A surface rich in arginine and lysine, broken by exposed hydrophobic patches, sets a binder two chemical tasks: it must cover the nonpolar side chains while leaving the charged ones either paired or in water. Here that surface belongs to the ribonuclease P protein component from Chitinophagaceae. The structures are computed models, so every effect on binding is a prediction, with no measurement behind it.

Target sequence: MAKQFTLNKTERLKRRKIIEQLFSEGRAVTAFPIRVQYKMVDQLAVPLQAGFSVSSRNFKRAVDRNRIKRLIREAYRLQKLPLEQALQTKEQQLALFLIYTGKELPAYALVKEKVEVVLKKLLQTVNGVK

Starting binder sequence: HPPSPDEFGWGNDPEDIEMERLFERYESPPFENLNRRLDEMRRANGGGVDAAEFQRILRAFSREFEEAMRAFVAELRQ

In silico complex, binder last:
Amino acid sequence: MAKQFTLNKTERLKRRKIIEQLFSEGRAVTAFPIRVQYKMVDQLAVPLQAGFSVSSRNFKRAVDRNRIKRLIREAYRLQKLPLEQALQTKEQQLALFLIYTGKELPAYALVKEKVEVVLKKLLQTVNGVK
Amino acid sequence: HPPSPDEFGWGNDPEDIEMERLFERYESPPFENLNRRLDEMRRANGGGVDAAEFQRILRAFSREFEEAMRAFVAELRQ
């Protein structure tokens, strides 16, 4: 199986301690309707871990929330590689939580575009630009 | 073999469910304020978007969300 666009279980942000650090000490980048909470950490076995959230305030039906999460996850999966490679080269680890902040169901094209913007901002941060 | 994309949810054991429930409780007021302010901006602009007001609303959301998340973590640590 080709591995260049995989998103493995080890890349899942699940550990409570990291989630606590992320939301108490982390920073954010945005490209509306995508917000990414992020923090450099040193407890990961992989360069990147990610979690995904869609507000139950904006989307009362689980089917709609799950659809949006899948769109964001897919956009992330296909575009994360440059960020992963930069982190691996610098021997750094990054925790992300991608949050959908829009009120409308998005088209994938919008999700793909805005996920690209936030990942490029993170790559600039990892490379020391800003 | 690789897991499916759907495996990146909050998880299903009791601690995961409690954590997700708590997160949703704390995120609600910032999202409610965001939605209200965006609606008000659109009404004031004939349904359109004023770029400067839009950015101000997003910055306010970011501050309110960060405050809510610190409160979420504080409660989670209890």

The binder meets the target with an N-terminal loop and two helices. Each variant is built on the best design so far, the incumbent, and compared with it. Residues are the binder's unless marked as the target's.

## Variant 1: Phe8

The first swap is alanine in place of Phe8, a loop residue lying against target Leu7, Glu11, Arg12, Phe52 and Arg73. Predicted binding is about the same, and the starting design remains the incumbent.

Ala8 only grazes target Lys69, and Glu7 loses its backbone hydrogen bond to target Arg12. Phe65 gains contact with target Phe23, which may partly offset the missing ring.

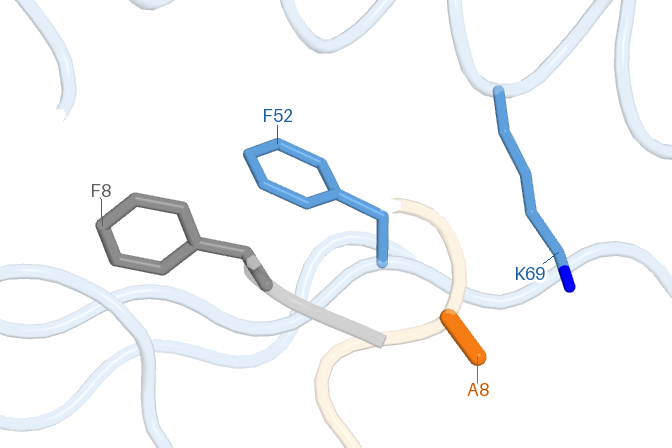
Alanine (orange) in place of Phe8 (gray), with the old binder overlaid on the new pose and target Phe52 and Lys69 in blue. Throughout, dashed lines are the polar contacts of just the one model drawn; the text counts only contacts that most of the models share.

## Variant 2: Glu32 and Phe65

Leucine goes in place of Glu32, which forms a salt bridge from the first helix to target Arg57, and threonine in place of Phe65, which rests on target Arg35 and Ile99 from the second. The variant scores far below the incumbent.

No reliable bound arrangement emerges. Losing either the charge pair or the aromatic cover could be responsible.

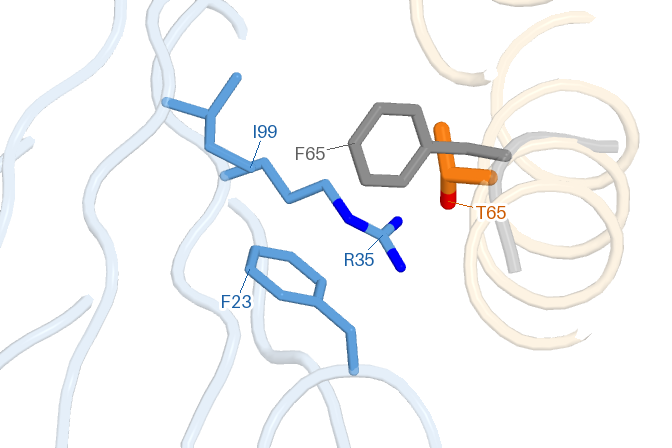
Threonine in place of Phe65, overlaid on the incumbent's pose near target Phe23, Arg35 and Ile99.

## Variant 3: Pro29

This variant has glutamate in place of Pro29, a first-helix residue with no lasting target contact. The modelled interaction gets stronger, and Glu29 is carried forward.

Glu29 makes no lasting contact either, although Phe65 now meets target Phe23. The benefit is probably indirect: proline lacks the backbone NH used in helical hydrogen bonding, so replacing it may steady the helix. Added negative charge may also suit this basic target.

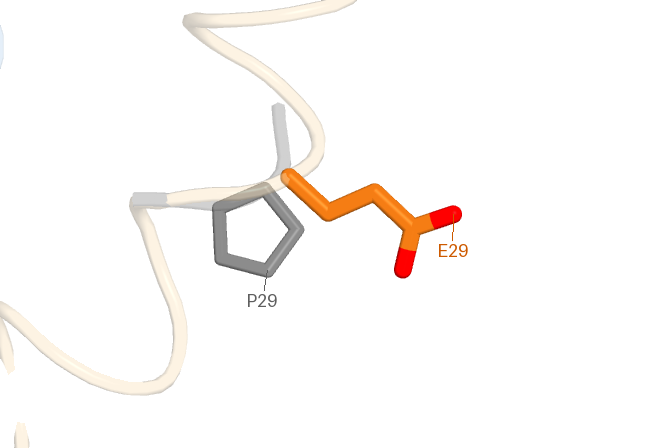
Glutamate in place of Pro29, with no target residue near enough to draw.

## Variant 4: Asp39 and Glu66

Proline in place of Asp39 comes with glutamine in place of Glu66. Both old residues form salt bridges, Asp39 from the first helix to target Lys103 and Glu66 from the second to target Arg35. The modelled interface improves, and both swaps join the incumbent.

Pro39 has no regular partner, while Gln66 hydrogen-bonds to target Gln37 and the backbone of target Phe23. Phe31 gains contact with target Asn58, and Phe65 leaves target Phe23. An amide can donate hydrogen bonds that a carboxylate cannot, which may help here, but neither swap is tested alone.

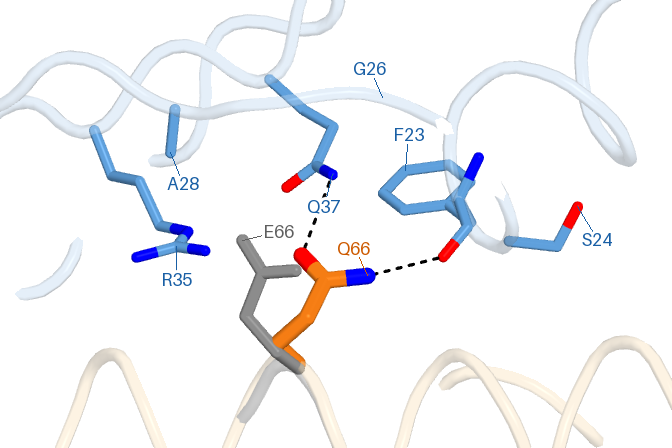
Glutamine in place of Glu66, with target residues including Phe23, Arg35 and Gln37.

## Variant 5: Glu7

Aspartate in place of Glu7 shortens a loop residue whose backbone hydrogen-bonds to target Arg12. The variant scores about level with the incumbent and is not kept.

Asp7 makes the same bond, and a backbone contact plausibly depends little on side-chain length.

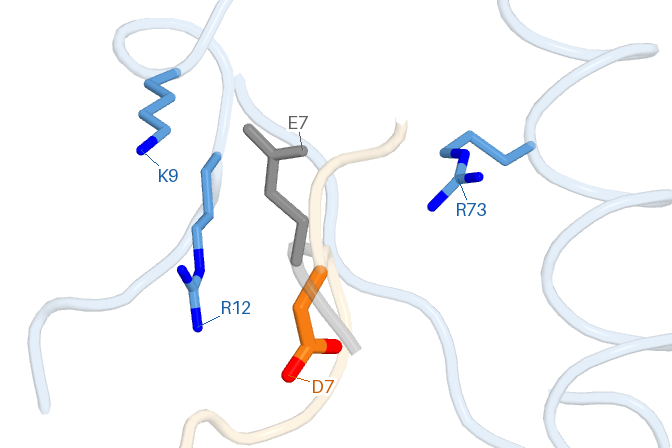
Aspartate in place of Glu7, beside target Lys9, Arg12 and Arg73.

## Variant 6: Pro5 and Ser62

Valine goes in place of Pro5, a loop residue now without a consistent contact, and proline in place of Ser62, which hydrogen-bonds to target Arg35. Predicted binding is much weaker, so the incumbent stays.

The binder cannot be placed with confidence. Pro62 is the likelier cause, since it removes a hydroxyl and may distort the middle of the second helix, but Val5 could contribute.

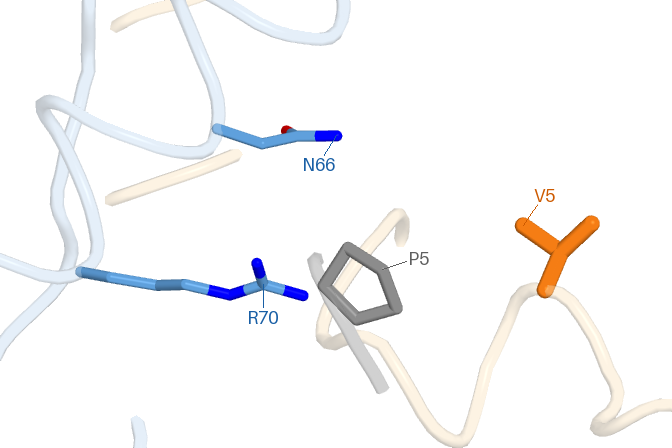
Valine in place of Pro5, overlaid on the incumbent's pose near target Asn66 and Arg70.

## Variant 7: Phe8 and Met69

Alanine in place of Phe8 returns, with glutamine in place of Met69. Phe8 now touches target Leu7, Arg12, Phe52 and Arg73 and shares a backbone hydrogen bond with that Phe52; Met69, in the second helix, covers target Phe23. The modelled interface deteriorates sharply, and both swaps are dropped.

The bound geometry is uncertain. Because Ala8 is tolerated in variant 1, suspicion falls on putting a polar amide against the target's ring, though Phe8 may matter more in this incumbent.

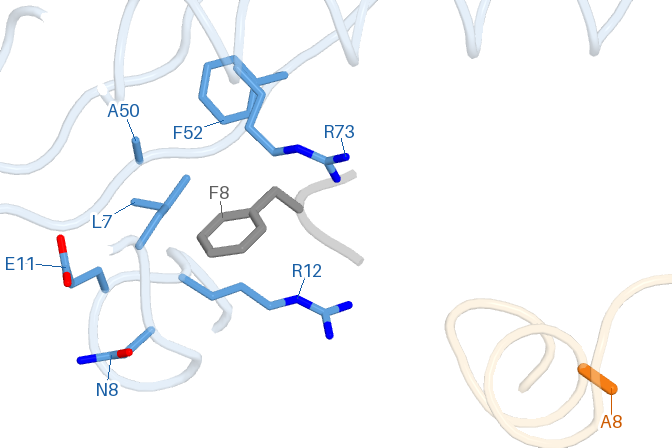
Alanine in place of Phe8, overlaid on the incumbent's pose near target Leu7, Arg12, Phe52 and Arg73.

## Variant 8: Met69 and Leu76

Here isoleucine stands in place of Met69, over target Phe23, and glutamate in place of Leu76. Near the end of the second helix, Leu76 lies against target Arg16 and Glu20, and its backbone hydrogen-bonds to that arginine. This pair scores far below the incumbent.

There is no trustworthy pose to inspect. Glu76 may be repelled by target Glu20, and isoleucine, branched near the backbone, may fit the ring less well than flexible methionine.

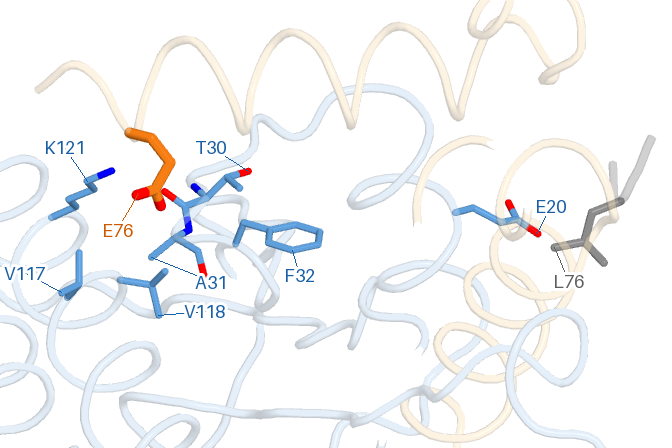
Glutamate in place of Leu76, overlaid on the incumbent's pose, with target residues including Glu20, Phe32 and Lys121.

## Variant 9: Glu27 and Leu76

Tyrosine in place of Glu27 alters a first-helix residue that hydrogen-bonds to target Ser55, while methionine in place of Leu76 alters the neighbor of target Arg16 and Glu20. The modelled interaction gets much weaker, and neither swap is kept.

Met76 preserves leucine's contacts, whereas Tyr27 leans on target Ser55 without the hydrogen bond. Phe31 loses target Arg57 and Asn58, although Ser28 settles against that arginine and Met19 against target Arg16. The losses cluster around the bulky tyrosine, which suggests, without proving, that it is the costlier swap.

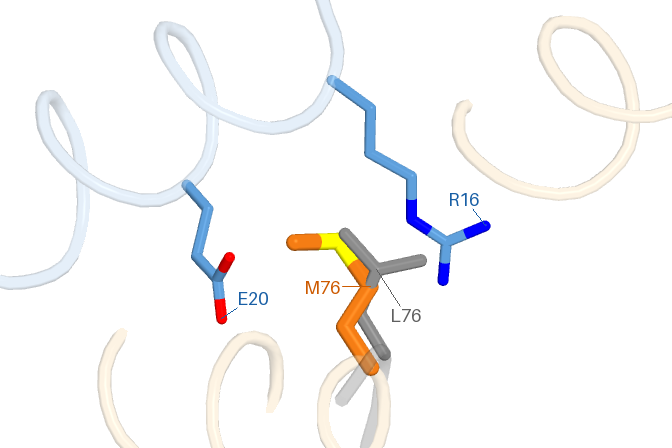
Methionine in place of Leu76, beside target Arg16 and Glu20.

## Variant 10: Asp6 and Phe72

The loop takes phenylalanine in place of Asp6, currently salt-bridged to target Lys69, and the second helix takes leucine in place of Phe72, which brushes target Phe23. Predicted binding is far weaker, leaving the incumbent unchanged.

Neither new residue holds a contact, and the binder shifts. Glu7 loses its backbone bond to target Arg12, and Phe8 leaves target Leu7 and Arg12. The salt bridge may help position the loop, though the smaller residue at 72 could also matter.

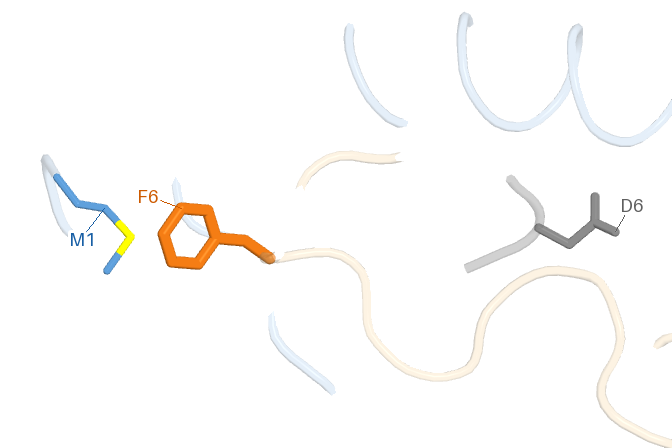
Phenylalanine in place of Asp6, with the old binder overlaid on the new pose and target Met1 drawn.

## Variant 11: Met19 and Phe54

Phenylalanine goes in place of Met19, which touches target Ile19 from the first helix, and methionine in place of Phe54, which meets target Phe32 from the second. The result scores far below the incumbent.

Phe19 reaches target Arg16 and Ile19, Trp10 gains target Ile19 and Ser53, and Asp13 pairs with target Arg16. However, Met54 makes no lasting contact, and Leu76 loses its hold on that arginine. The new contacts apparently cannot repay the losses along the second helix.

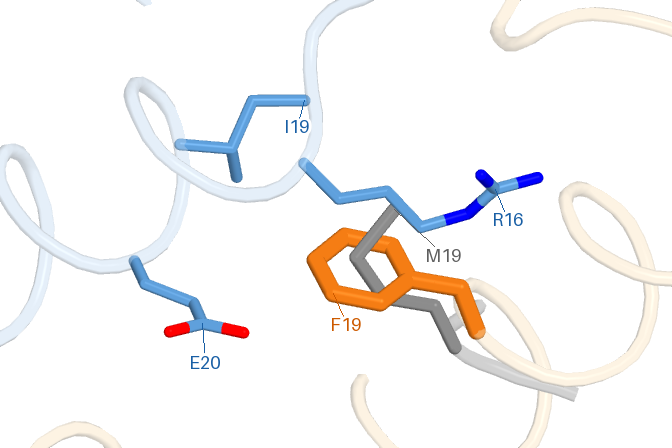
Phenylalanine in place of Met19, near target Arg16, Ile19 and Glu20.

## Variant 12: Ser28

Alanine in place of Ser28 changes a first-helix residue that hydrogen-bonds to target Arg57. Predicted binding is essentially unchanged, and serine stays.

Ala28 only skims the arginine, while Glu24 gains a hydrogen bond to the backbone of target Ser56. Either the serine's bond is worth little or the new one compensates.

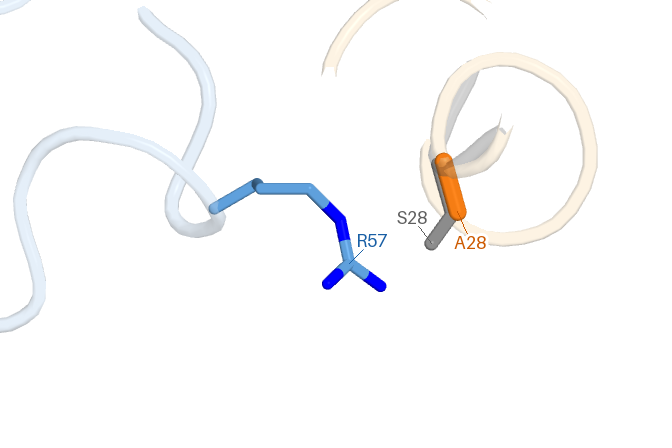
Alanine in place of Ser28, beside target Arg57.

## Variant 13: Leu38

Next comes methionine in place of Leu38, a first-helix residue resting on target Phe32. It scores about even with the incumbent, which keeps leucine.

Met38 covers the same ring, suggesting that either nonpolar side chain serves.

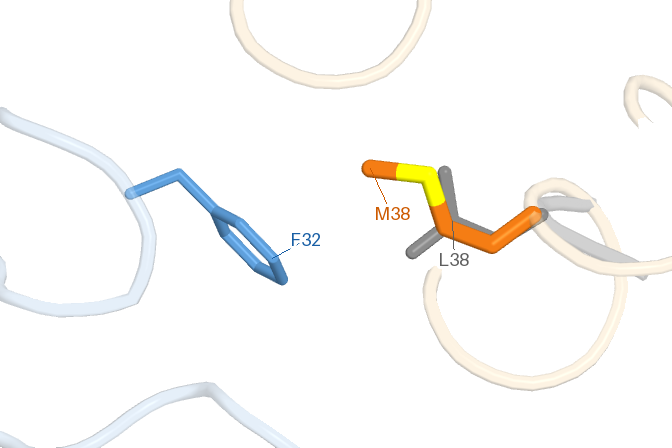
Methionine in place of Leu38, beside target Phe32.

## Variant 14: Phe54 and Phe65

The second helix receives isoleucine in place of Phe54, the partner of target Phe32, and methionine in place of Phe65, which covers target Arg35 and Ile99. The modelled interface deteriorates greatly, so both rings stay.

Ile54 has no persistent contact, Met65 scarcely reaches target Arg35, and Leu76 loses target Glu20. Hydrophobicity alone seems insufficient: one or both positions probably need a ring's reach and broad face.

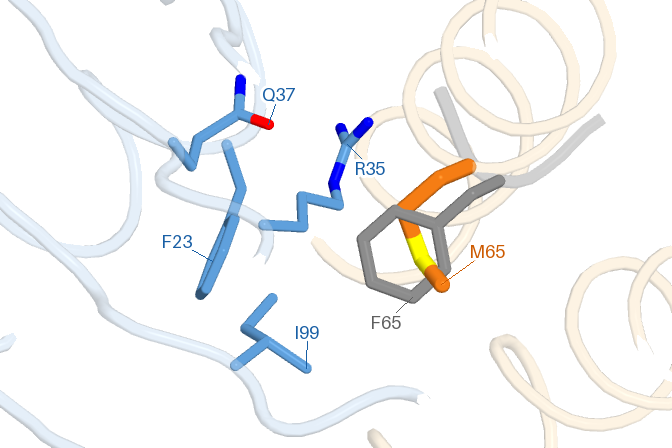
Methionine in place of Phe65, near target Phe23, Arg35, Gln37 and Ile99.

## Variant 15: Glu32 and Leu76

Aspartate in place of Glu32 shortens the salt-bridge partner of target Arg57, and glutamate in place of Leu76 changes the residue against target Arg16 and Glu20. The modelled interaction gets far weaker, and the incumbent stands.

No dependable complex results. Both variants carrying Glu76 fare badly, consistent with repulsion from target Glu20, but each has another swap, and Asp32 may fall short of its arginine.

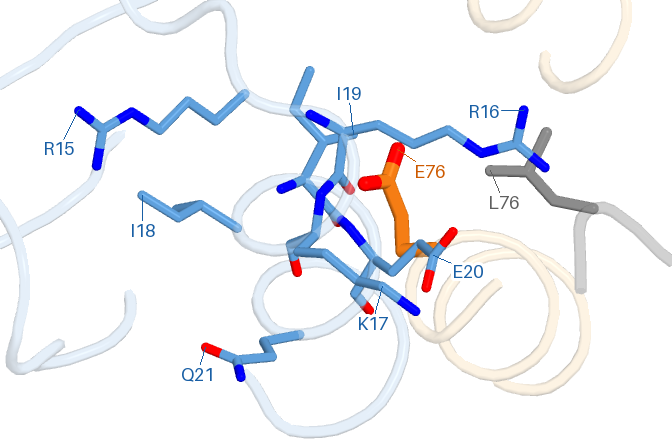
Glutamate in place of Leu76, overlaid on the incumbent's pose near target Arg16, Lys17 and Glu20.

## Variant 16: Leu76 and Arg77

Phenylalanine goes in place of Leu76, beside target Arg16 and Glu20, and glycine in place of Arg77, which forms a salt bridge with that glutamate. Predicted binding hardly changes, and neither swap is adopted.

Phe76 touches both of leucine's partners but lacks the backbone hydrogen bond, and Gly77 gives up the salt bridge. Meanwhile Glu15 and Met19 gain contact with target Arg16, and Asp16 forms a salt bridge to it. These gains may balance the losses.

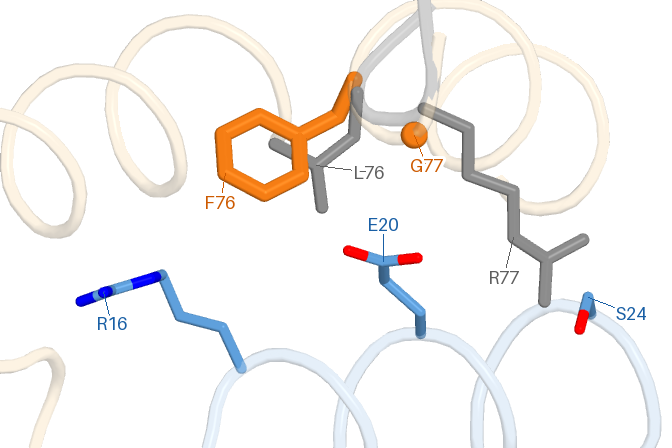
Phenylalanine in place of Leu76 and glycine in place of Arg77, near target Arg16, Glu20 and Ser24.

## Variant 17: Glu7 and Phe31

Aspartate in place of Glu7, whose backbone bonds to target Arg12, accompanies leucine in place of Phe31, a first-helix residue against target Ser55, Arg57, Asn58 and Thr101. The variant scores above the incumbent and replaces it.

Asp7 now forms a salt bridge with target Lys69, and Gly9 takes over the backbone bond to target Arg12. Leu31 keeps target Arg57 and Thr101. Trp10 gains target Ser53 and Glu24 bonds to the backbone of target Ser56, while Phe8 loses target Arg73. Since Asp7 alone changes little in variant 5, the gain seems to need Leu31, by itself or in combination. Its smaller side chain may let the helix and loop settle differently.

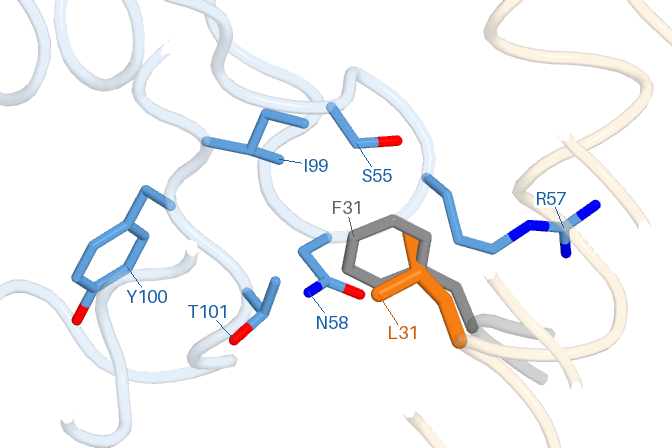
Leucine in place of Phe31, with target residues including Ser55, Arg57, Asn58 and Thr101.

## The resulting design and its interface

Variant 17 is the best design overall and scores far above the start. It carries Asp7, Glu29, Leu31, Pro39 and Gln66.

Final binder sequence: HPPSPDDFGWGNDPEDIEMERLFERYESEPLENLNRRLPEMRRANGGGVDAAEFQRILRAFSREFQEAMRAFVAELRQ

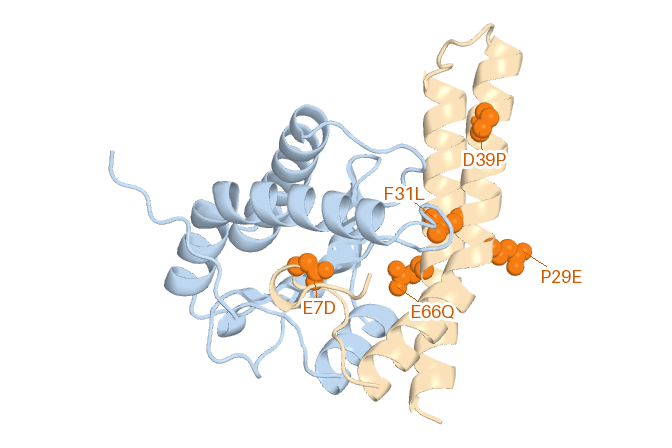
The whole final complex, with the target pale blue, the binder pale orange and side chains that differ from the start as orange spheres.

The predictions favor nonpolar cover for the target's hydrophobic patches: aromatic rings at binder positions 54 and 65 against target Phe32 and Ile99, methionine at 69 against target Phe23, and leucine or methionine at 38. Position 76 appears to suit a large nonpolar residue, and position 31 leucine, at least alongside Asp7. Most of these preferences rest on paired swaps and remain inferences.

Around those patches, the models favor acidic or polar partners: Asp7 for target Lys69, Glu27 for target Ser55, Glu32 for target Arg57, and Ser62 and Gln66 for target Arg35 and its surroundings. Position 29 does better with glutamate than proline despite having no lasting contact, whereas Ser28 and, in the starting design, Phe8 tolerate alanine.

The predictions argue against an acid at 76, a polar residue at 69, bulky rings in place of the acids at 6 and 27, and giving up the rings at 54 and 65. Proline needs judging by position: it is accommodated at 39 alongside Gln66, but looks best avoided at 62, in the middle of the second helix's binding face.